Target, a formylmethanofuran dehydrogenase subunit E domain-containing protein from bacteria: MRDPLAELLGALEPGGTFRYTYEDAVKLSGHSCPTVAGAYLMTAVALRALYPDGVGVRGEVEVAMGGPPDDGGTGPMAQVIALLTGAAPQTGFGGLMGKFRRKDLLTFDPALRGRVRFRRVDTGAAVEVTYSPASVPPAPEMSPLMVAVLGGRATAEEQRRFGALWQARVRDILTGDPARVVQVARAA

Starting nanobody (VHH): QGQLVESGGGLVQPGGSLRLSCADAGDLSGSWALAWYRQAPGKERELVARINILDITTYADFVKGRFTISRDNAKSTLYLQMNSLKPEDTAMYYCARRGLFSKLRDGFDYWGQGTRVTVSA

A model of the two together, with the target as the first chain:
């Protein structure tokens, strides 16, 4: 993604880009899970839809989360989306002389009922995205393995299998057909 | 809603190469999936290659690394590079698209008219 603020302040050469990977989202979150993968994937699909001919521009996308910040995975997803888009909540950068604002580009709007809205500031073009990880279900043995691991009763083999099955599902989400877990609609 | 138009088919000798093109007046980057299918006389239409909105590609087993699907969003064009062609590759080749805002969950809602590929000595 391009970042005009980073170019202005010398963190990027003119025309340079930041390349954000799934690993960056994991480092931000401290875990690799269906929630972090979903936030990464929704953002990747939304940016491809909003910037069909080019590279997305950080700080020039508004994001509205479809729930309050403390509801389920909404807060963690918002953190990943903020990393990737530069759309920060009220704690973000206030800008320089009325330009390059990050603050208040990401908001929480329960009226969207779990949808995430991405809007280009320059054109007003917008999409709404939903994420349905149930379309890639966990392995059947995940429930009993999780109980054993969290209860401190798992063998070393069970702990390794739990981690392997957990990451296999995340991999399937990230590398499969994105239409299995992500839906996109035009927004007003 | 654009119409898909294939080109680049023709007669080629075994071991030869062809590059198929599929043009859309609409926006190919606004698609969940783009694909090439083929149909030989008396056979069912079969998937050759698919590319999704994130540029993840899938190939039928019979391709065996001989074909490459790609797209150029600036030109609104989907490609199929076909190398090491065999007589068994003789078929009508169709491009297909599932639009980003399509009601379909799988399959394709836009199809081209096809371009003929003939591989013979």
């Amino acid at each position: 993604m391009r970042d005009p603020l980073a170019e202005l302040l010398g963190a990027l050469e003119p025309g340079g880009t930041f390349r954000y990977t799934y690993e960056d989202a994991v480092k931000l979150s401290g875990h690799s899970c269906p929630t972090v993968a979903g936030a990464y994937l929704m953002t990747a699909v939304a940016l491809r839809a909003l910037y069909p001919d080019g590279v997305g521009v950080r700080g020039e996308v508004e994001v509205a989360m479809g729930g309050p910040p403390d509801d389920g995975g909404t807060g963690p997803m918002a953190q990943v989306i903020a990393l990737l888009t530069g759309a920060a909540p009220q704690t973000g950068f206030g800008g320089l002389m009325g330009k390059f604002r990050r603050k208040d580009l990401l908001t929480f709007d329960p009226a969207l009922r779990g949808r995430v809205r991405f809007r280009r500031v320059d054109t007003g073009a917008a999409v709404e995205v939903t994420y349905s990880p149930a379309s890639v279900p966990p392995a059947p043995e995940m429930s009993p393995l999780m109980v054993a691991v969290l209860g401190g009763r798992a063998t070393a083999e069970e702990q390794r299998r739990f981690g392997a099955l957990w990451q296999a599902r995340v991999r399937d989400i990230l590398t499969g057909d994105p239409a299995r877990v992500v839906q996109v609609a035009r927004a007003a | 809603q654009g119409q898909l138009v294939e080109s680049g088919g023709g007669l080629v000798q075994p071991g030869g190469s062809l590059r198929l093109s599929c043009a859309d007046a609409g926006d190919l980057s606004g698609s969940w999936a783009l694909a090439w299918y083929r149909q030989a006389p008396g056979k069912e239409r079969e998937l050759v290659a698919r590319i999704n909105i994130l540029d993840i590609t899938t190939y039928a087993d019979f391709v065996k690394g001989r074909f490459t699907i790609s797209r150029d969003n600036a030109k609104s064009t989907l490609y199929l590079q076909m190398n090491s062609l065999k007589p068994e590759d003789t078929a009508m080749y169709y491009c297909a698209r599932r639009g980003l805002f399509s009601k379909l969950r799988d399959g394709f809602d836009y199809w081209g008219q096809g371009t003929r590929v003939t591989v013979s000595a």

The site joins the target's helical face at Y40 to A49, and the loop residue P52, to a stretch from L174 to V184 that runs through helix, loop and strand. It is largely nonpolar, with charges at target R48 and D177.

All structures here are computed, and every statement about binding comes from a prediction, not a measurement. Numbering is sequential along each chain, with no antibody scheme, and residues belong to the nanobody unless marked as the target's. Each variant is compared with the parent sequence, the best design up to that point.

Note on S29T/R105N: predicted affinity for the target weakens. In the parent sequence, S29 in CDR1 grazes target R48 and P52, and R105 in CDR3 grazes target Q183. The replacements add a branch and remove a charge, and the variant cannot be placed reliably on the target. Such light contacts do not explain the loss.

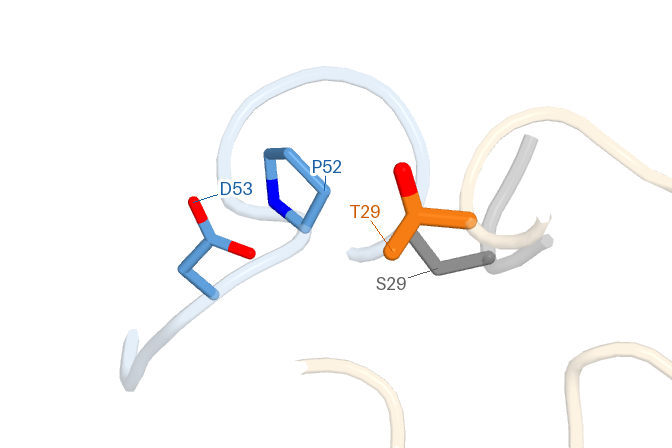
S29T laid onto the parent pose near target P52 and D53, with the old side chain gray, the new one orange and target residues blue. The close-ups each come from a single predicted structure, whose polar contacts are dashed; the text counts only contacts that most of the models share.

L54F/F101I is evaluated for its effect on binding, and the predicted call is unfavorable. L54 in CDR2 rests against target L41 and A44, while F101 in CDR3 lies along target V184, A185 and R186. No dependable pose emerges for the variant. Both replacements remain nonpolar, so shape is the likelier problem, though either could be responsible.

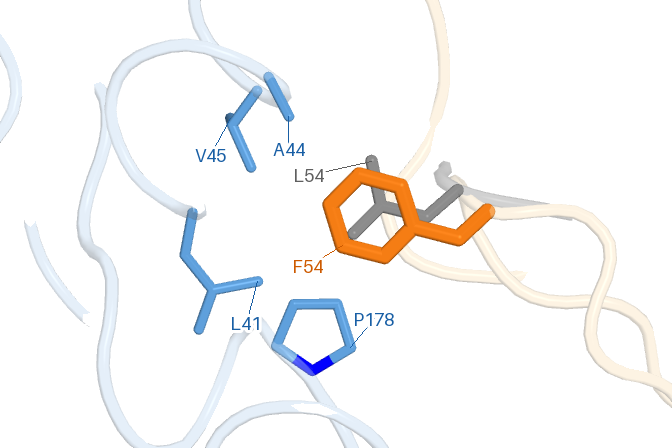
L54F beside target L41, A44, V45 and P178.

Variant W32P/I56R behaves as a compromised binder in the prediction. W32 in CDR1 covers target V45, P178, A179, V182 and V184, and I56 in CDR2 leans on target T175. The variant's placement is uncertain. Proline may distort CDR1, and arginine brings a charge where a nonpolar side chain had packed.

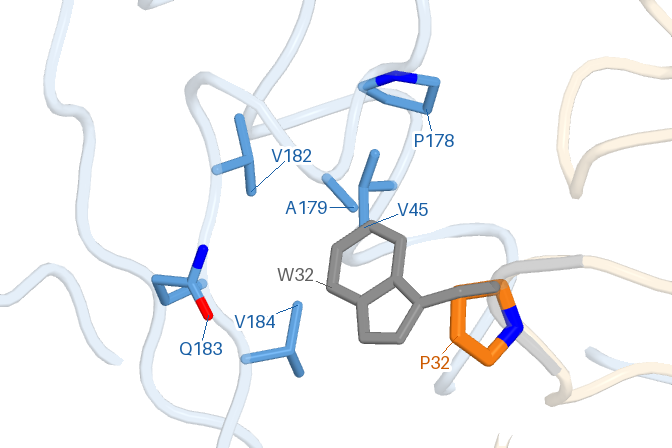
W32P laid onto the parent pose, among target V45, P178, A179 and V184.

With W32I/L54Y, the modelled complex seems more loosely bound. The parent's W32 and L54 cover neighboring nonpolar patches, around target V45 and L41 respectively, and neither new side chain can be located with confidence. Isoleucine branches close to the backbone and tyrosine adds a long ring with a polar tip, so either may fit poorly.

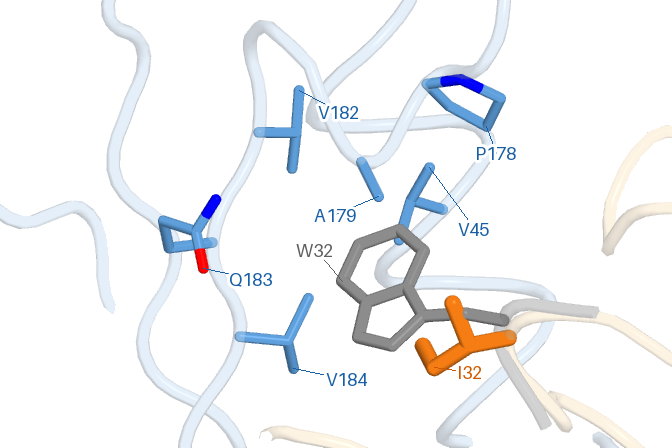
W32I overlaid on the parent pose, with target V45, P178, A179 and V184.

Replacement set L100I/F101D is predicted to underperform the parent sequence. L100 in CDR3 sits against target A49 and V184, next to F101 on the target strand. The variant has no well-defined binding mode. A carboxylate beside target V184 could be costly to strip of water, and the shifted branch at 100 could also disturb packing.

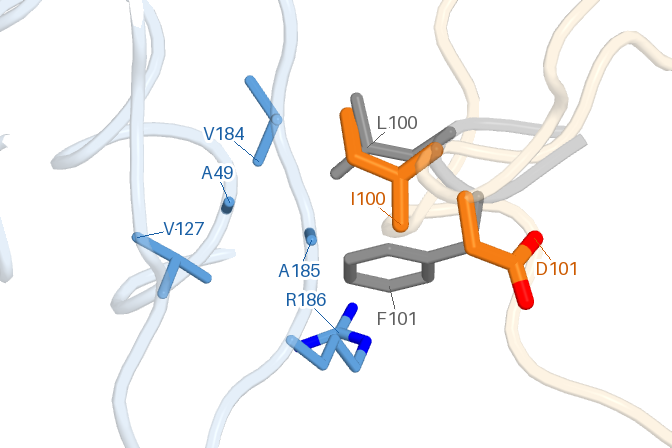
L100I/F101D with target A49, V184, A185 and R186.

Note on R98L/F101I: computed affinity drops. R98 in CDR3 forms a salt bridge with target D177, which leucine cannot make, and isoleucine replaces the ring lying along target V184 to R186. The lost charge pair is a plausible cause, but the variant's pose is too uncertain to confirm it.

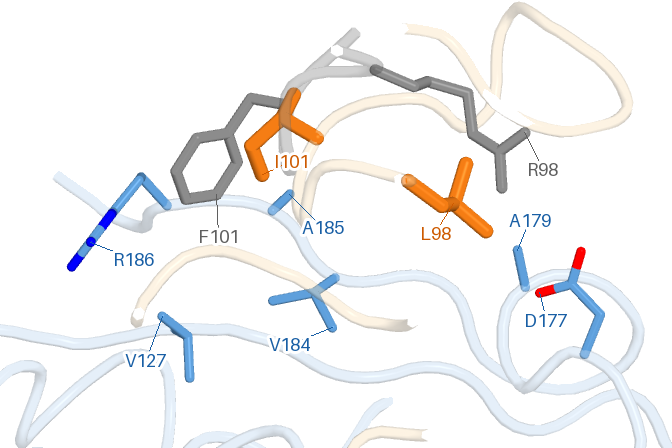
R98L/F101I with target D177, A179 and V184 to R186.

W32L/K103S is assessed for binding, and the computed verdict is unfavorable. Leucine offers less surface than W32 to the patch around target V45 and P178, while K103 in CDR3 has no lasting target contact to lose. With no trustworthy pose for the variant, the contacts do not show which replacement matters.

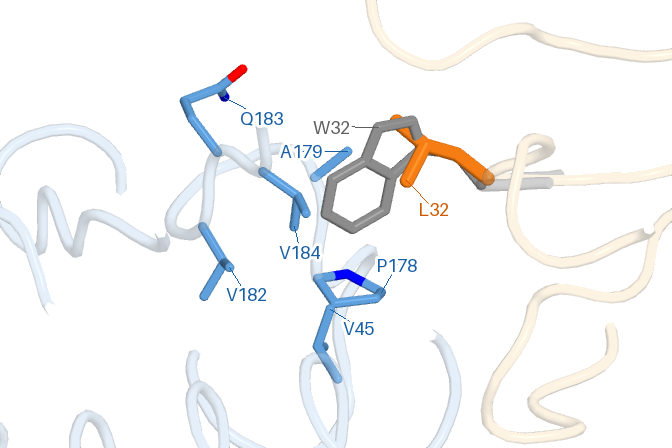
W32L laid onto the parent pose, facing target V45, P178, A179 and V184.

Variant R98Q/L100I is modelled as a poorer binder. Glutamine can donate hydrogen bonds but lacks the charge that pairs R98 with target D177, and isoleucine reshapes the side chain facing target A49 and V184. The new contacts are unresolved. Each position has now been changed in two losing variants, never alone.

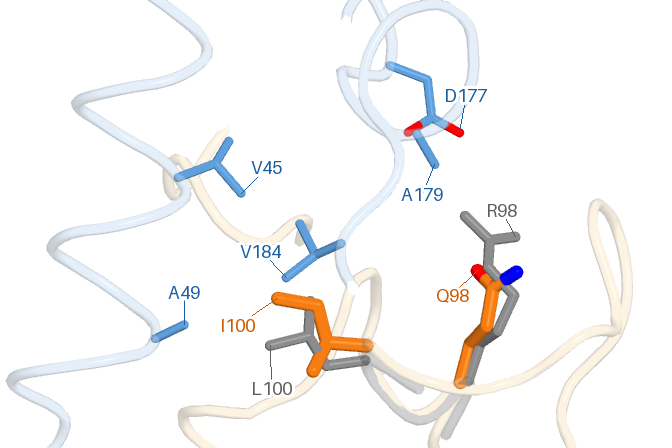
R98Q/L100I with target A49, D177, A179 and V184.

With G30Q/R98K, the predicted complex seems more tightly bound. G30 in CDR1 has no steady contact, whereas Q30 hydrogen-bonds to the backbone of target R48 and A49 and rests on target P52. K98 keeps the salt bridge to target D177. In CDR2, N52 gains a hydrogen bond to the target L174 backbone, and L54 picks up target Y40 and L174. The glutamine amide plausibly suits the exposed carbonyls at the end of the target helix, although its share of the gain is not isolated. Both replacements enter the parent sequence.

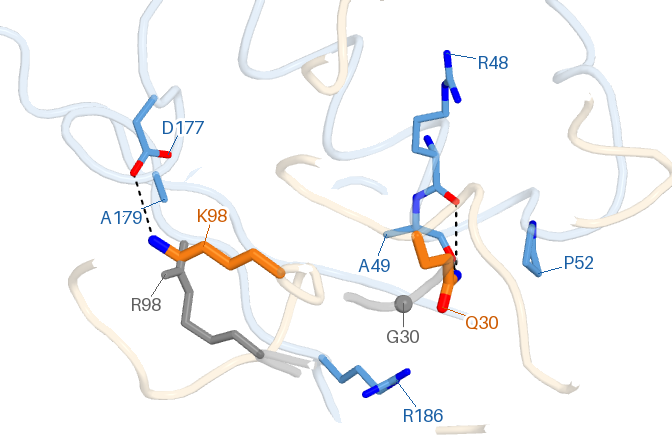
G30Q/R98K with target R48, A49, P52 and D177.

Replacement set I56S/K98N falls far below the parent sequence in predicted binding. I56 lies against target L174 and T175, and K98 pairs with target D177. Short, neutral, polar side chains probably give up both the packing and the salt bridge, and the variant finds no convincing position on the target.

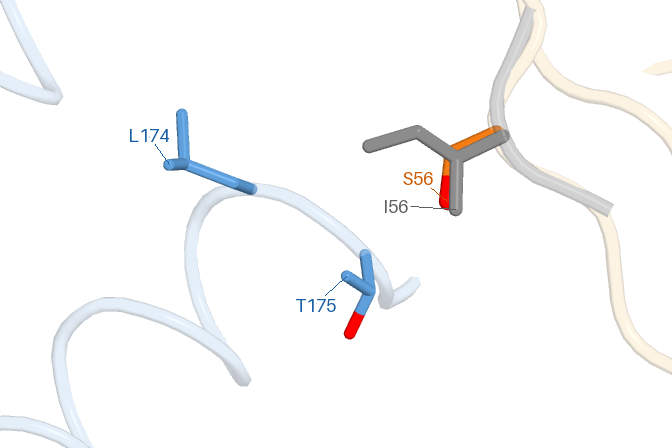
I56S overlaid on the parent pose, beside target L174 and T175.

Note on A33L/T58V: predicted affinity improves greatly. A33 in CDR1 makes no consistent contact, but L33 reaches target D177 and packs against it. In CDR2, V58 only brushes target T175, as threonine did. R50 gains a hydrogen bond to the target T175 backbone and contact with target G176. S29 trades a hydrogen bond to target P52 for one to target R48, and Q30 lets go of target A49 and P52. Leucine may fill a gap and seat the nanobody closer to the target loop, though an indirect effect of V58 is possible. Both are carried forward.

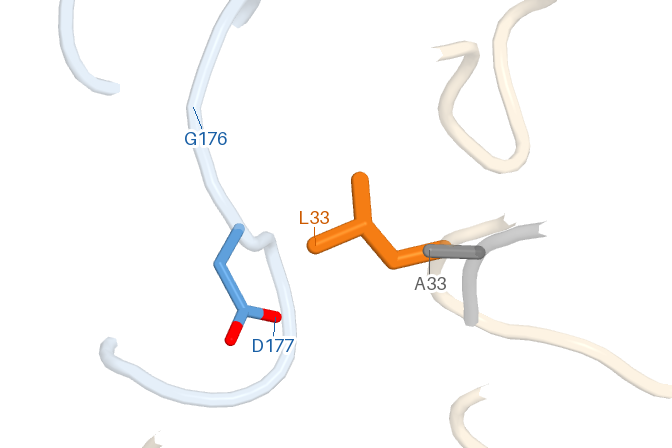
A33L beside target G176 and D177.

S29D/F101L is evaluated against the new parent sequence, and the predicted call is strongly unfavorable. The backbone hydrogen bond from S29 to target R48 gives way to glancing contact with target R48 and P52. L101 just reaches target V184, where phenylalanine lay along the strand. A salt bridge gained between D55 and target R48 evidently does not compensate. The loss cannot be assigned to either replacement alone.

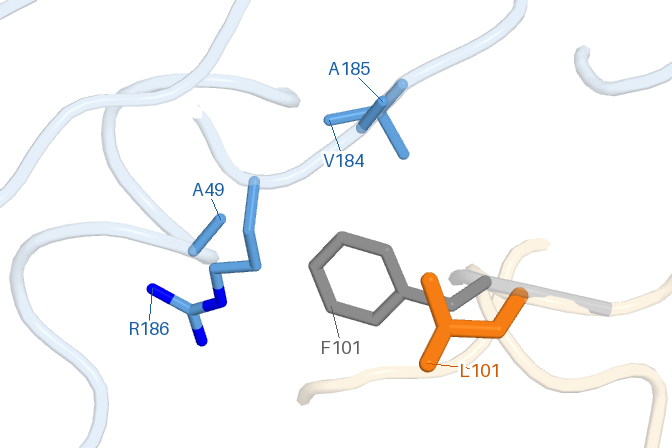
F101L with target A49, V184, A185 and R186.

Variant L54Y/F101Y behaves as a severely compromised binder in the model. L54 nestles among target Y40, L41 and L174, and F101 lines target V184 to R186. The variant yields no reliable pose. Tyrosine may be too long and polar for the recess at 54, though the added hydroxyl at 101 could contribute.

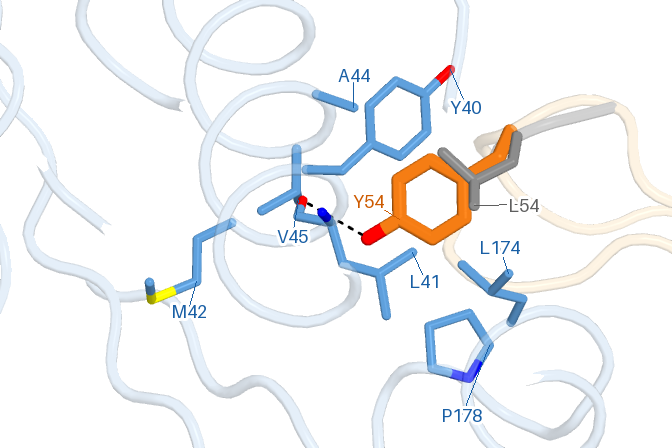
L54Y among target Y40, L41, A44, V45 and L174.

With S29Q/V58K, the computed complex seems less tightly bound. Q29 keeps the backbone hydrogen bond to target R48 and adds one to the target P52 backbone, while K58 loses the faint contact with target T175. Q30 regains target A49 and P52, and L100 meets target R48, but K98 slips off target A179. The added contacts bring no net benefit, perhaps because the nanobody shifts away from the target's 175 to 179 segment.

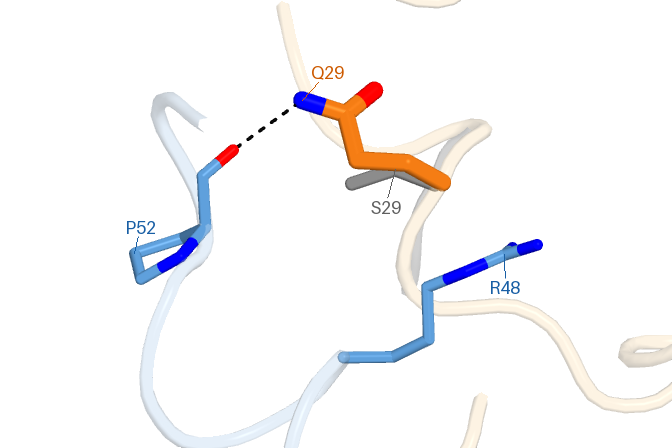
S29Q near target R48 and P52.

Replacement set W32L/F101A is predicted to outperform the parent sequence. L32 retains target V45, P178 and A179 but gives up target V182 and V184, and A101 only skims target V184. Backbone hydrogen bonds from S29 and I53 to target R48 also disappear. These losses do not explain the gain, but they suggest that broad coverage of the target strand is dispensable here. W32L lost earlier alongside K103S, so the partner replacement or the surrounding sequence appears to matter. The parent sequence takes on both replacements.

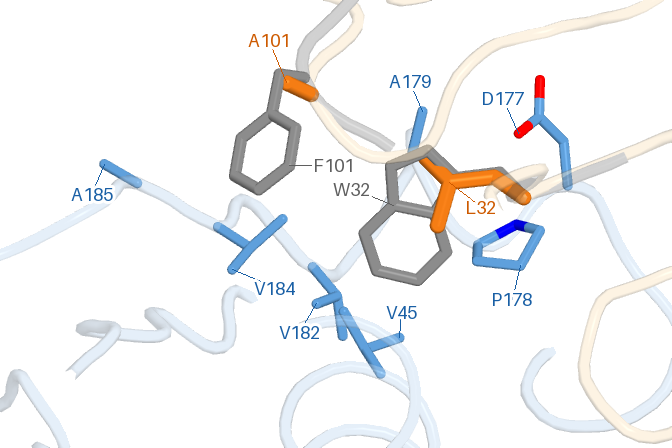
W32L/F101A with target V45, P178, A179, V182 and V184.

Note on D27V/N52T: expected affinity weakens. D27 in CDR1 grazes target P52, and valine loses even that. N52 hydrogen-bonds to the backbone of target L174 and G176 and rests on target P178, whereas T52 makes only marginal contact there. Threonine is probably too short to stand in for the amide, making it the likelier cause.

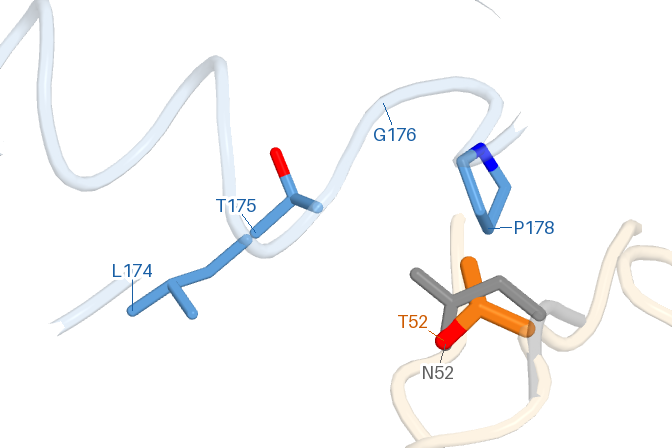
N52T with target L174, T175, G176 and P178.

Q30E/L54Y is assessed for binding, and the computed call is strongly unfavorable. Q30 hydrogen-bonds to the target R48 backbone, and glutamate has no side-chain donor to offer a carbonyl. Tyrosine again replaces the leucine held by target Y40, L41 and L174. Either mismatch could account for the result, and the variant's binding geometry is undetermined.

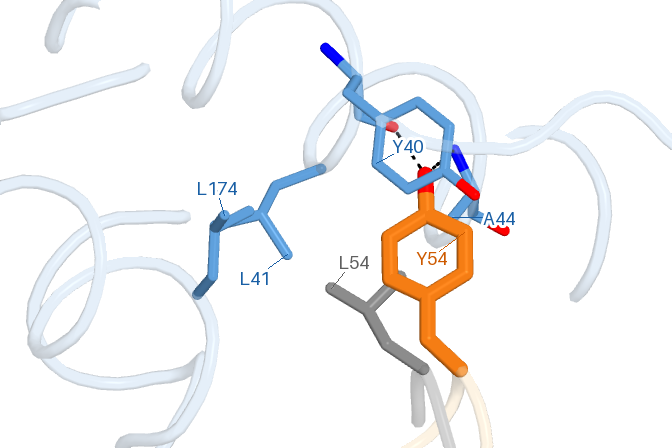
L54Y beside target Y40, L41, A44 and L174.

Variant L54F/K98I is modelled as a much weaker binder. K98 lies against target D177 and A179 and pairs with the aspartate's charge, which isoleucine cannot do. Phenylalanine may crowd the space that L54 fills between target Y40, L41 and L174, even without a hydroxyl. No credible pose is available to separate the two effects.

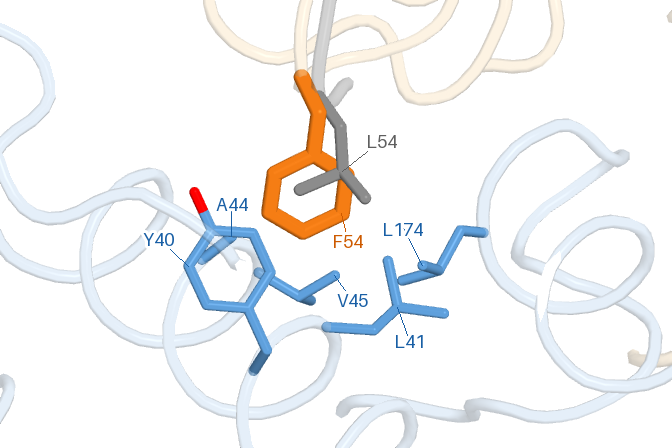
L54F laid onto the parent pose, among target Y40, L41, A44, V45 and L174.

The best design overall carries G30Q/W32L/A33L/T58V/R98K/F101A. Its predicted binding is far better than that of the starting nanobody, and its interface is modelled with confidence.

Final sequence: QGQLVESGGGLVQPGGSLRLSCADAGDLSQSLLLAWYRQAPGKERELVARINILDITVYADFVKGRFTISRDNAKSTLYLQMNSLKPEDTAMYYCARKGLASKLRDGFDYWGQGTRVTVSA

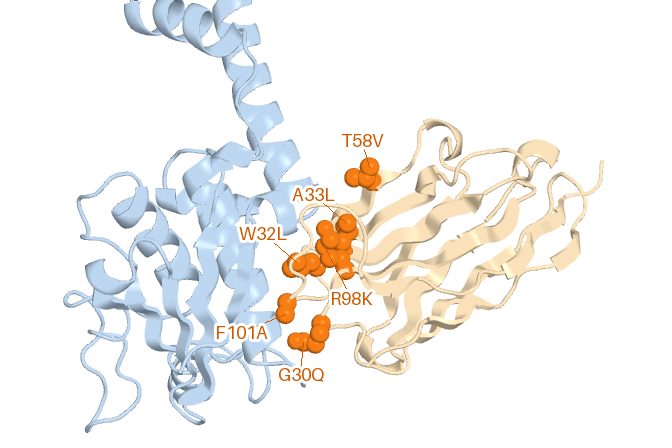
The whole final complex, with the target pale blue, the nanobody pale orange and the side chains that differ from the start as orange spheres.

Against this target, the predictions favor aliphatic side chains across the nonpolar face: L32 on target V45, P178 and A179; I53 on target V45 and R48; L54 among target Y40, L41 and L174; I56 on target L174 and T175; and L100 on target R48 and A49. At target D177 they favor a positive charge from position 98, lysine in the best design, with L33 packed alongside. They also favor hydrogen-bonding side chains that reach the target backbone, with Q30 meeting target R48, R50 meeting target T175, and N52 meeting target L174 and G176. Large rings at 32 and 101 are unnecessary in the final setting, where leucine and alanine together do better.

Because the replacements come in pairs, the cautions are inferences. The most consistent are to avoid an aromatic ring at 54 and a neutral residue at 98, since every variant with either is predicted to bind worse. On thinner evidence, the predictions also disfavor replacing S29, an acid at 30, threonine at 52, a polar or charged residue at 56, and isoleucine at 100.